# Designing a minibinder for a Hexamita inflata GTPase

Our target is a Ras-like GTPase superfamily protein from Hexamita inflata.

Target sequence: MKDVKQYKGVEGHKTFKVTIIGLPKSGKSTLLYQFAKLSDPFTRQPGYFETLRDERPVTLQTSGGAVNCLFIDNNINDYANARPDQWQRIIADTDCLICMCECNAASVQQAQYLIQIFRQYQNCLTLLVANKSDDYDPDQIKQGQLDGYASQVGAVGLMISAVQGLNFDHLQFIIADLLMNPRQKYGNIQAVQSMPKRAQPNRPKNLVPGGAMGGCCM

Starting minibinder: MKKKDESDKEVKKLFEKAIKLVKKGKDDVDIDELDEILKKMSDVSEISKFIVFLLRLIIFKKRKS

The predicted pose of the binder on its target:
Amino acid sequence: MKDVKQYKGVEGHKTFKVTIIGLPKSGKSTLLYQFAKLSDPFTRQPGYFETLRDERPVTLQTSGGAVNCLFIDNNINDYANARPDQWQRIIADTDCLICMCECNAASVQQAQYLIQIFRQYQNCLTLLVANKSDDYDPDQIKQGQLDGYASQVGAVGLMISAVQGLNFDHLQFIIADLLMNPRQKYGNIQAVQSMPKRAQPNRPKNLVPGGAMGGCCM
Amino acid sequence: MKKKDESDKEVKKLFEKAIKLVKKGKDDVDIDELDEILKKMSDVSEISKFIVFLLRLIIFKKRKS
């Protein structure tokens, strides 16, 4: 078997760097676990992360094909005393930022601060992902409100439930579509309007594991 | 103890001030002033750890380049 530390993905395709930041209680660990299962169905624990950063190769499956990604988790408790040069090397050249928050206006507005600051560091495709709680939340916003907040900071907004998997396929499609169609890299609001409300392309039922090279999924 | 509404206003003011400082050229950033802002943000809300981290990273990038 080749080096298990290196995930090849689909041969001949670029690997996109996807950096995930999240507010406390935003469900980032659960979402990362869901992405980890795409590459390794035997993944068994939320919080697989043991270091200042955790790089996780993921191949996103869409109707337009597979998209190779390297997901980077950013554990805030590791940042408090971290060396800036180490963290700059980890998150440099981010192709897509995912900023997670709760589904209420206060949390979304705090996430807007994080996005604005990150974009001063690096301008890239940005998703504002609001994660629904299992619990009742009287302050819960609707998708239309999230779209407005996201557009204010040049992001694409999507409500999900990482625990229930609600809109997880939609999130995968949005990430893959925007990475393969670079109009969003210019901060164009058209990417916010591109998702059909009625139908999405069906994902291929016949998945090609790890691209053309056998044994490349680890 | 501050009311939540006053805390939200203070966070917004501190954030806007920090962003203005960071948008200055790399040689014009007053590190001491920014550190004071980041300390005040750390006392106000749970989000401030991320903000403090990212702002320090931006300063590091600006000073290195």

Every structure and binding outcome you will meet here comes from computation, not from measurement.

## 1. I47E and L54A

We begin with the starting binder as our template, the best design so far. In its third helix, I47E introduces a charge and L54A shortens a greasy side chain. The template has no reliable pose, so we cannot say what either residue touches.

The pair is predicted to be deleterious. The variant has no convincing placement either, leaving no contacts to explain the result, and we keep the template.

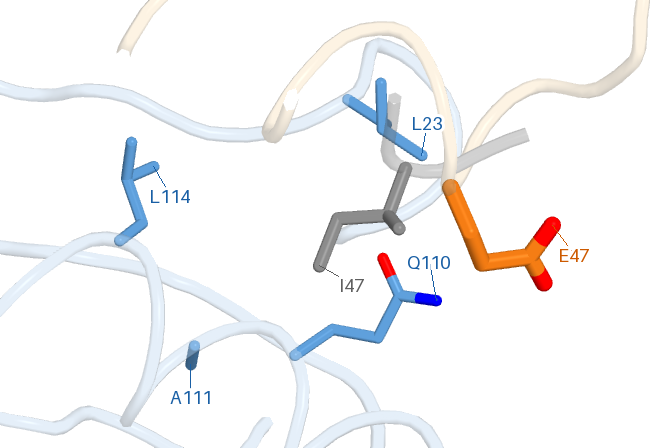
Binder mutation I47E with target L23, Q110, A111 and L114; in the close-ups, the old side chain is gray, the new one orange and the target's residues blue. Each close-up shows one of several predicted models, with close polar atoms joined by dashes; the discussion ignores those that don't recur across predictions.

## 2. I47L and L55E

In the same helix, I47L shifts a side-chain branch and L55E trades leucine for an acid. Neither original residue has a known partner.

The prediction is deleterious here too. The pose remains uncertain, so we cannot trace the loss to an interaction. The template stands.

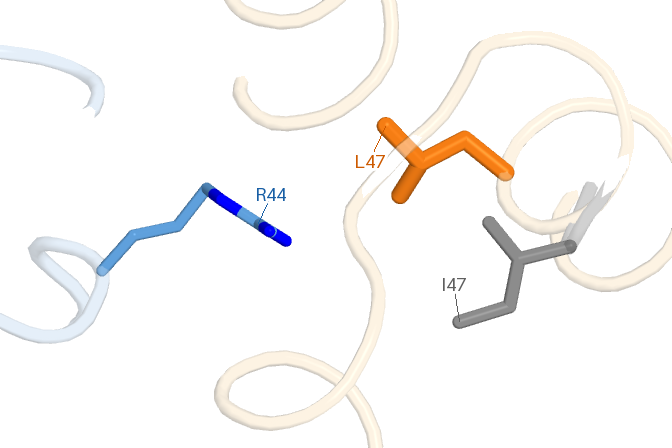
Binder mutation I47L with target R44, the old binder overlaid on the new pose.

## 3. V11Y and L54H

Now we put rings at two binder positions with no established contacts: V11Y in the first helix and L54H in the third.

Together they are predicted to be about neutral. With still no dependable pose, this says little about either position, and neither mutation is kept.

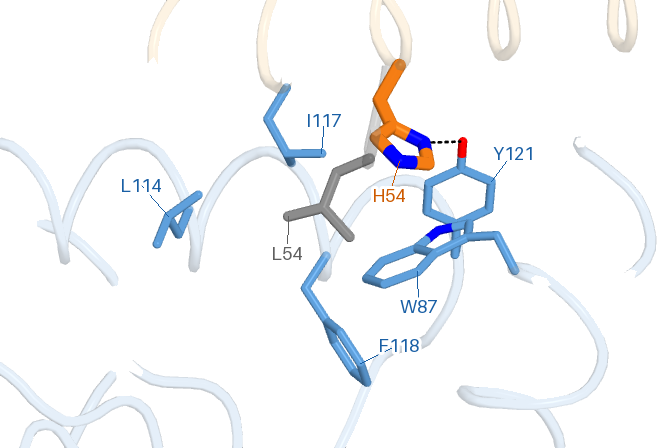
Binder mutation L54H with target W87, L114, I117, F118 and Y121.

## 4. F53G and I58V

Both mutations shrink residues of the binder's third helix whose partners are unknown. F53G removes a whole side chain, and I58V just a methyl group.

This combination is predicted to be beneficial, and it becomes the template. We now have a credible pose: binder G53 grazes target Y79 and W87, while V58 rests against target I117, Q120 and Y121. Less bulk may let the helix settle closer, though we cannot separate the two effects.

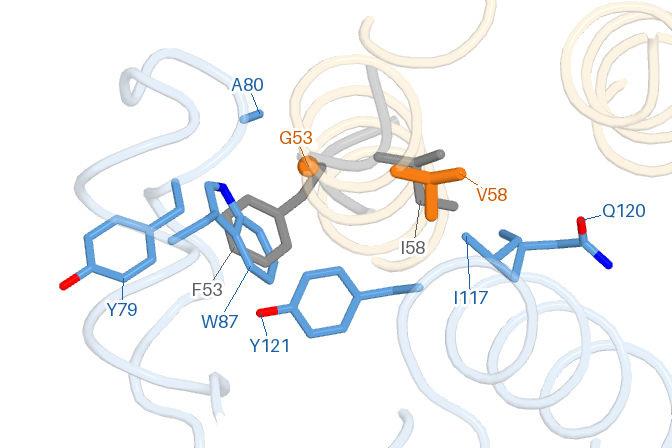
Binder mutations I58V and F53G with target Y79, W87, I117, Q120 and Y121.

## 5. K49M and G53L

Staying on that helix, K49M removes the charge from a lysine that brushes target A80. G53L adds a side chain where glycine skims target Y79 and W87.

The model calls this deleterious, and the pose becomes unreliable. Leucine may crowd the target's aromatic rings, which would fit the earlier gain on removing phenylalanine, but K49M could also be responsible. We discard both.

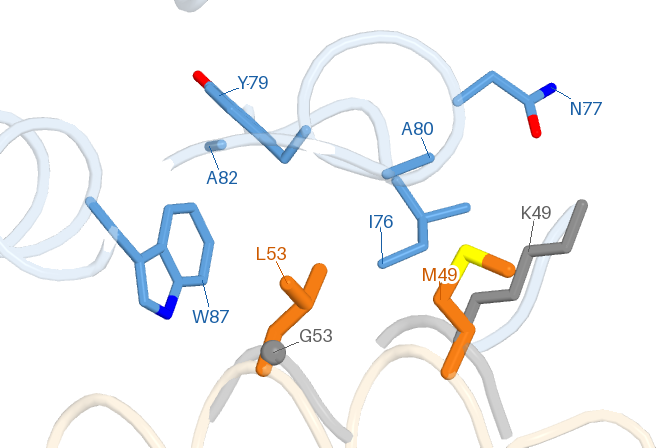
Binder mutations G53L and K49M with target N77, Y79, A80 and W87.

## 6. I19E and L55H

Binder I19, in the first helix, lightly touches target I117 and Q120, and L55, in the third, leans on I117. We make both more polar with I19E and L55H.

The predicted effect is strongly deleterious, with no trustworthy pose left. A charge and a polar ring may be too costly to bury beside the target's hydrophobic I117. The template is unchanged.

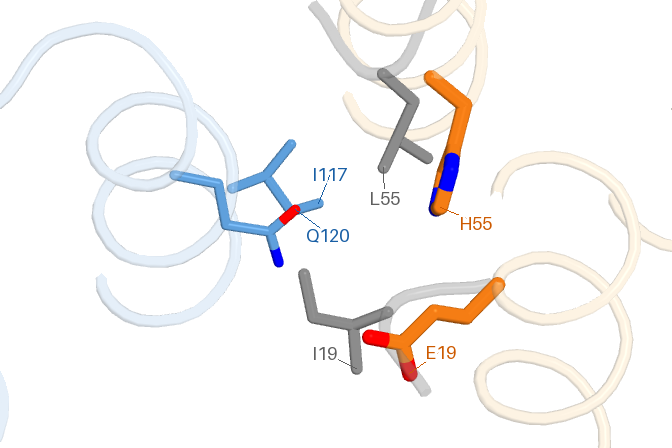
Binder mutations L55H and I19E with target I117 and Q120.

## 7. K4M and L55T

K4M replaces a lysine near the binder's N-terminus that has no lasting target contact. L55T puts a small, polar, branched residue in place of the leucine against target I117.

These mutations are predicted to be strongly beneficial, giving us a new template. Yet M4 only grazes target Q109, and T55 only grazes I117. The gains appear elsewhere: binder I19, V22 and E46 now pack against target Q116, Q120 and P24, respectively. Perhaps threonine, smaller than the glutamate and histidine tried here, lets the helices reseat, but nothing isolates it from K4M.

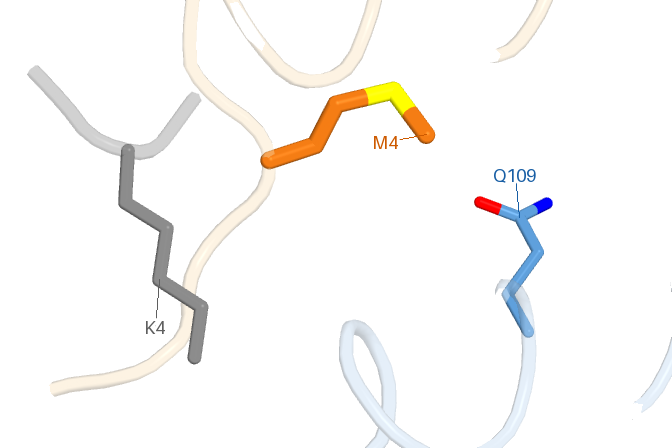
Binder mutation K4M with target Q109, the old binder overlaid on the new pose.

## 8. K12N and K23Q

Two lysines of the binder's first helix become shorter, uncharged amides. K12 lies against target Y113, and K23 against Q120.

The outcome is predicted to be strongly deleterious, so the template stays. N12 keeps Y113 and hydrogen-bonds to target Q109, while Q23 hardly reaches Q120. Binder E16 gains packing and a hydrogen bond with target Y113, and F15 moves from target Q116 to Q110. Binder V11 and E46 lose target Y113 and P24, respectively. The new hydrogen bonds apparently do not make up for the disturbed packing.

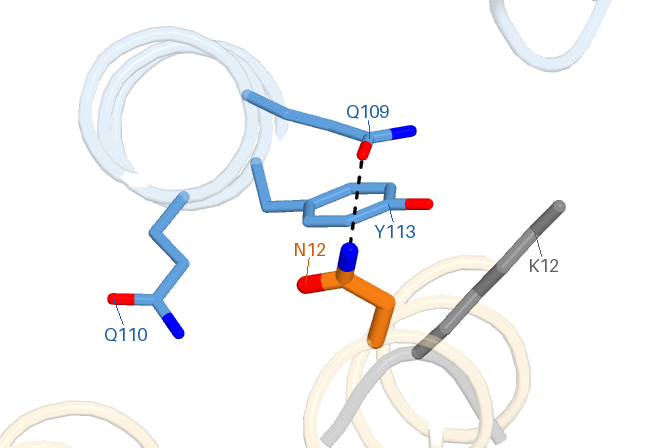
Binder mutation K12N with target Q109, Q110 and Y113.

## 9. V22I and K61L

V22I slightly enlarges a first-helix residue of the binder that sits on target Q120. K61L makes a third-helix lysine, which lies against target Y121, hydrophobic.

The pair is predicted to be beneficial, and we carry both forward. I22 retains Q120, while L61 contacts target Q88 as well as Y121. Binder I51 picks up target Y113, although I19 loses Q116. Leucine plausibly covers the tyrosine ring without burying a charge, but V22I may share the credit.

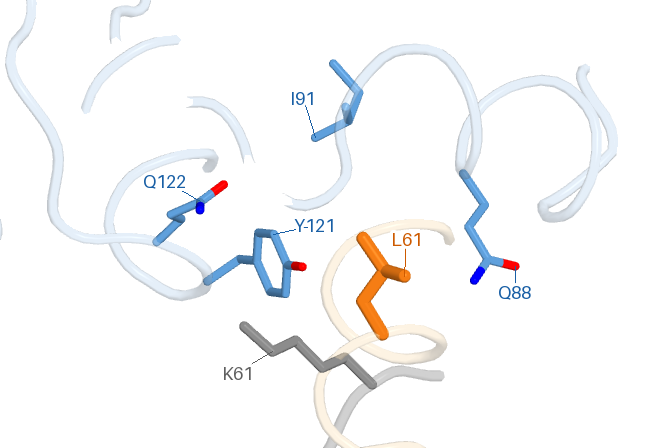
Binder mutation K61L with target Q88, I91, Y121 and Q122.

## 10. K12N and L57R

K12N returns, on a template where binder K12 only skims target Y113. With it comes L57R, at a third-helix leucine nestled among target P84, W87 and I91.

This design is predicted to be strongly deleterious and has no reliable pose. Arginine seems a poor match for such a nonpolar patch, though K12N has now featured in two large setbacks. We keep neither.

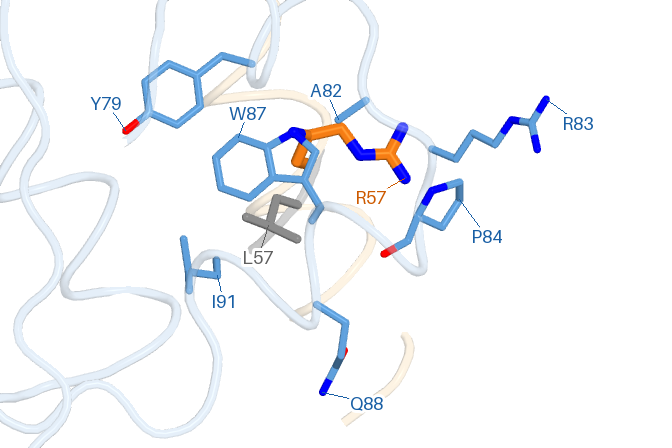
Binder mutation L57R with target P84, W87, Q88 and I91.

## 11. K49V and V58M

K49V changes a binder lysine that now packs on target A80 and shares a backbone-to-backbone hydrogen bond with it. V58M lengthens the valine against target I117, Q120 and Y121.

Strongly deleterious is the prediction, and the placement becomes uncertain. Methionine may overfill a spot where trimming isoleucine accompanied a gain, or valine at 49, a poorer helix former, may disturb the backbone contact. The template holds.

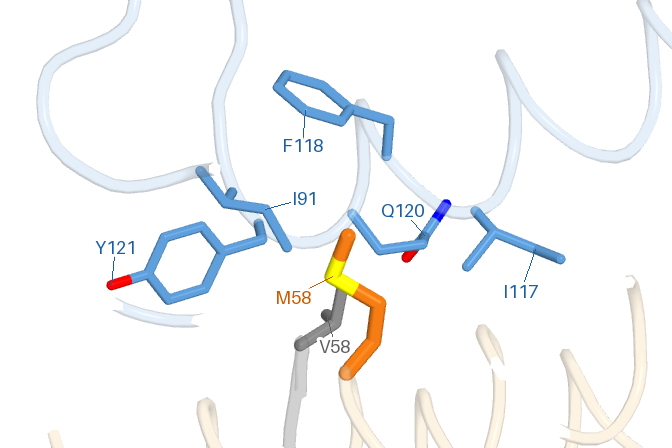
Binder mutation V58M with target I91, I117, F118, Q120 and Y121.

## 12. K49W and K64Y

Two binder lysines become aromatic: K49, with its backbone bond to target A80, and K64, near the C-terminus, which hydrogen-bonds to target Q88.

The model predicts a strongly deleterious effect and finds no convincing pose, so we drop both. Bulky rings may disrupt those polar contacts. Every hydrophobic replacement of K49 has fared poorly, though always alongside another mutation.

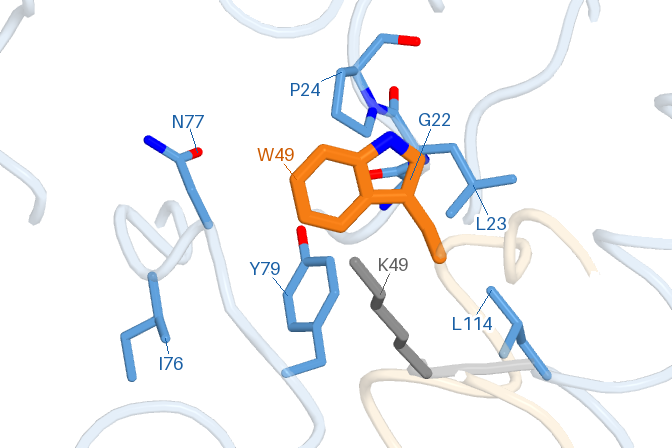
Binder mutation K49W with target L23, P24, I76, N77 and Y79, the variant overlaid on the template's pose.

## 13. E6R and F50I

E6R reverses a charge in the binder's first helix, at a position with no steady target partner. F50I removes a third-helix ring that contacts target L23, Y79, W87 and L114.

The result is predicted to be roughly neutral, and we stay with the template. R6 likewise finds no partner, while I50 keeps target L114 and reaches I76 in place of the others. This patch may accept more than one hydrophobic shape.

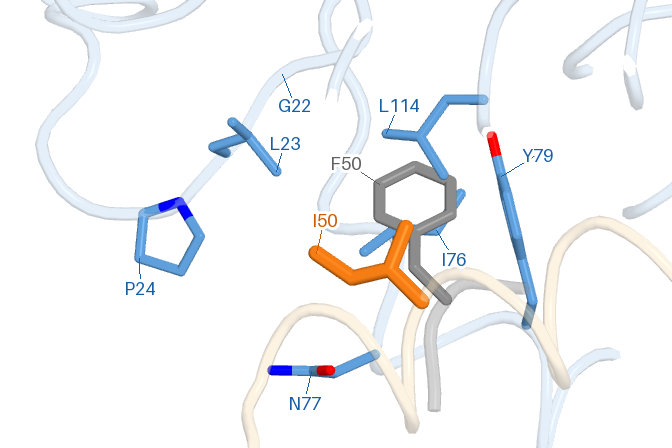
Binder mutation F50I with target L23, I76, Y79 and L114.

## 14. E46K and K62R

In the binder's third helix, E46K flips the charge of a residue that brushes target L23 and N77. K62R replaces a lysine that hydrogen-bonds to the backbone of target Q120.

Together they are predicted to be strongly deleterious and are not adopted. K46 makes a backbone hydrogen bond with target Q110, but R62 loses its bond and scarcely touches Q120. Binder I19 and K23 gain target Q116 and Q120, while I47 and I51 lose target L114 and I117. That suggests a shift that sacrifices hydrophobic packing for polar neighbors.

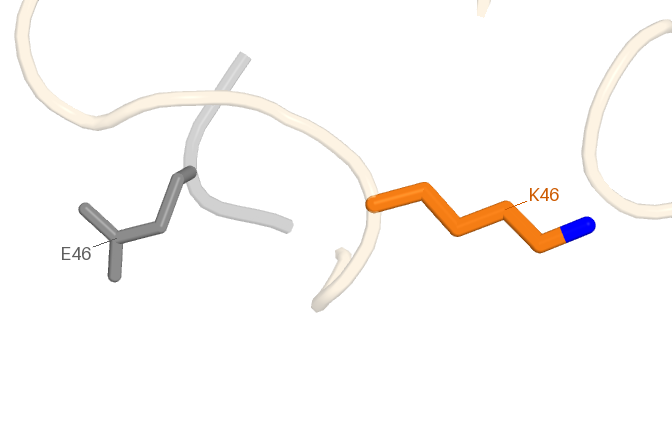
Binder mutation E46K, the old binder overlaid on the new pose, with no target residue near enough to draw.

## 15. F15A and I47T

F15A removes a ring in the binder's first helix that covers target Y113, Q116 and I117. I47T makes a third-helix residue smaller and more polar where it meets target L23, Q110 and L114.

The predicted outcome is strongly deleterious, and the template remains. A15 retains only Y113. T47 keeps L23 and Q110, adding a hydrogen bond to the latter, but loses L114. Binder D8 also bonds to target Q110, and K2 and I19 reach target D139 and Q116. These additions seem unable to replace the lost hydrophobic contact.

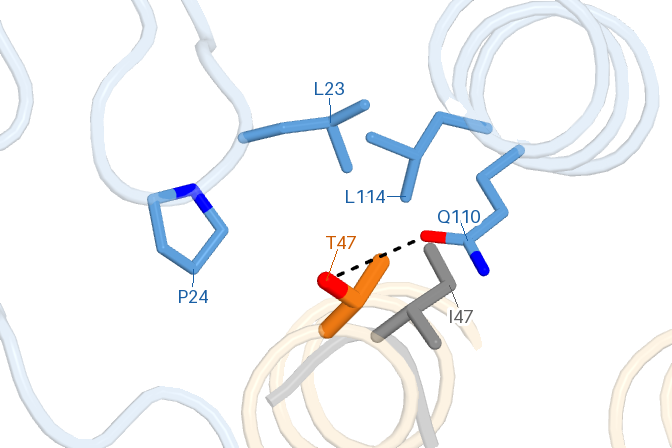
Binder mutation I47T with target L23, P24, Q110 and L114.

## What this target wants

The best binder is design 9, carrying K4M, V22I, F53G, L55T, I58V and K61L. It is predicted to be far better than the start, with a confidently modelled interface.

Final sequence: MKKMDESDKEVKKLFEKAIKLIKKGKDDVDIDELDEILKKMSDVSEISKFIVGLTRLVIFLKRKS

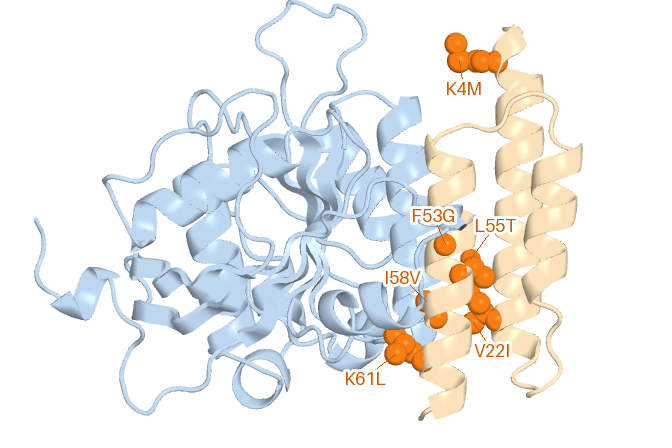
The final complex, with the target pale blue, the binder pale orange and the side chains that differ from the start as orange spheres.

The predictions favor a largely hydrophobic face built from the binder's first and third helices. Binder V11, F15, I19, I22, I51, L54 and V58 cover the target helix bearing Y113, L114, I117, Q120 and Y121. Binder I47 and F50 span target L23 and L114, while L57, F60 and L61 line the stretch from target P84 to I91.

Size appears to matter. The models favor a large ring at binder position 15, isoleucine at 47, little bulk at 53 and 55, valine at 58 and leucine at 57 and 61, while 50 takes phenylalanine or isoleucine. Around that face, they favor keeping binder K49 and R56 bonded to the backbone of target A80, K62 to the backbone of Q120, and K64 to Q88.

They disfavor charges at binder positions 19 and 57, asparagine at 12, hydrophobic replacements at 49, and hydrogen bonds gained at the cost of packing. Because every mutation came with a partner, each preference remains an inference.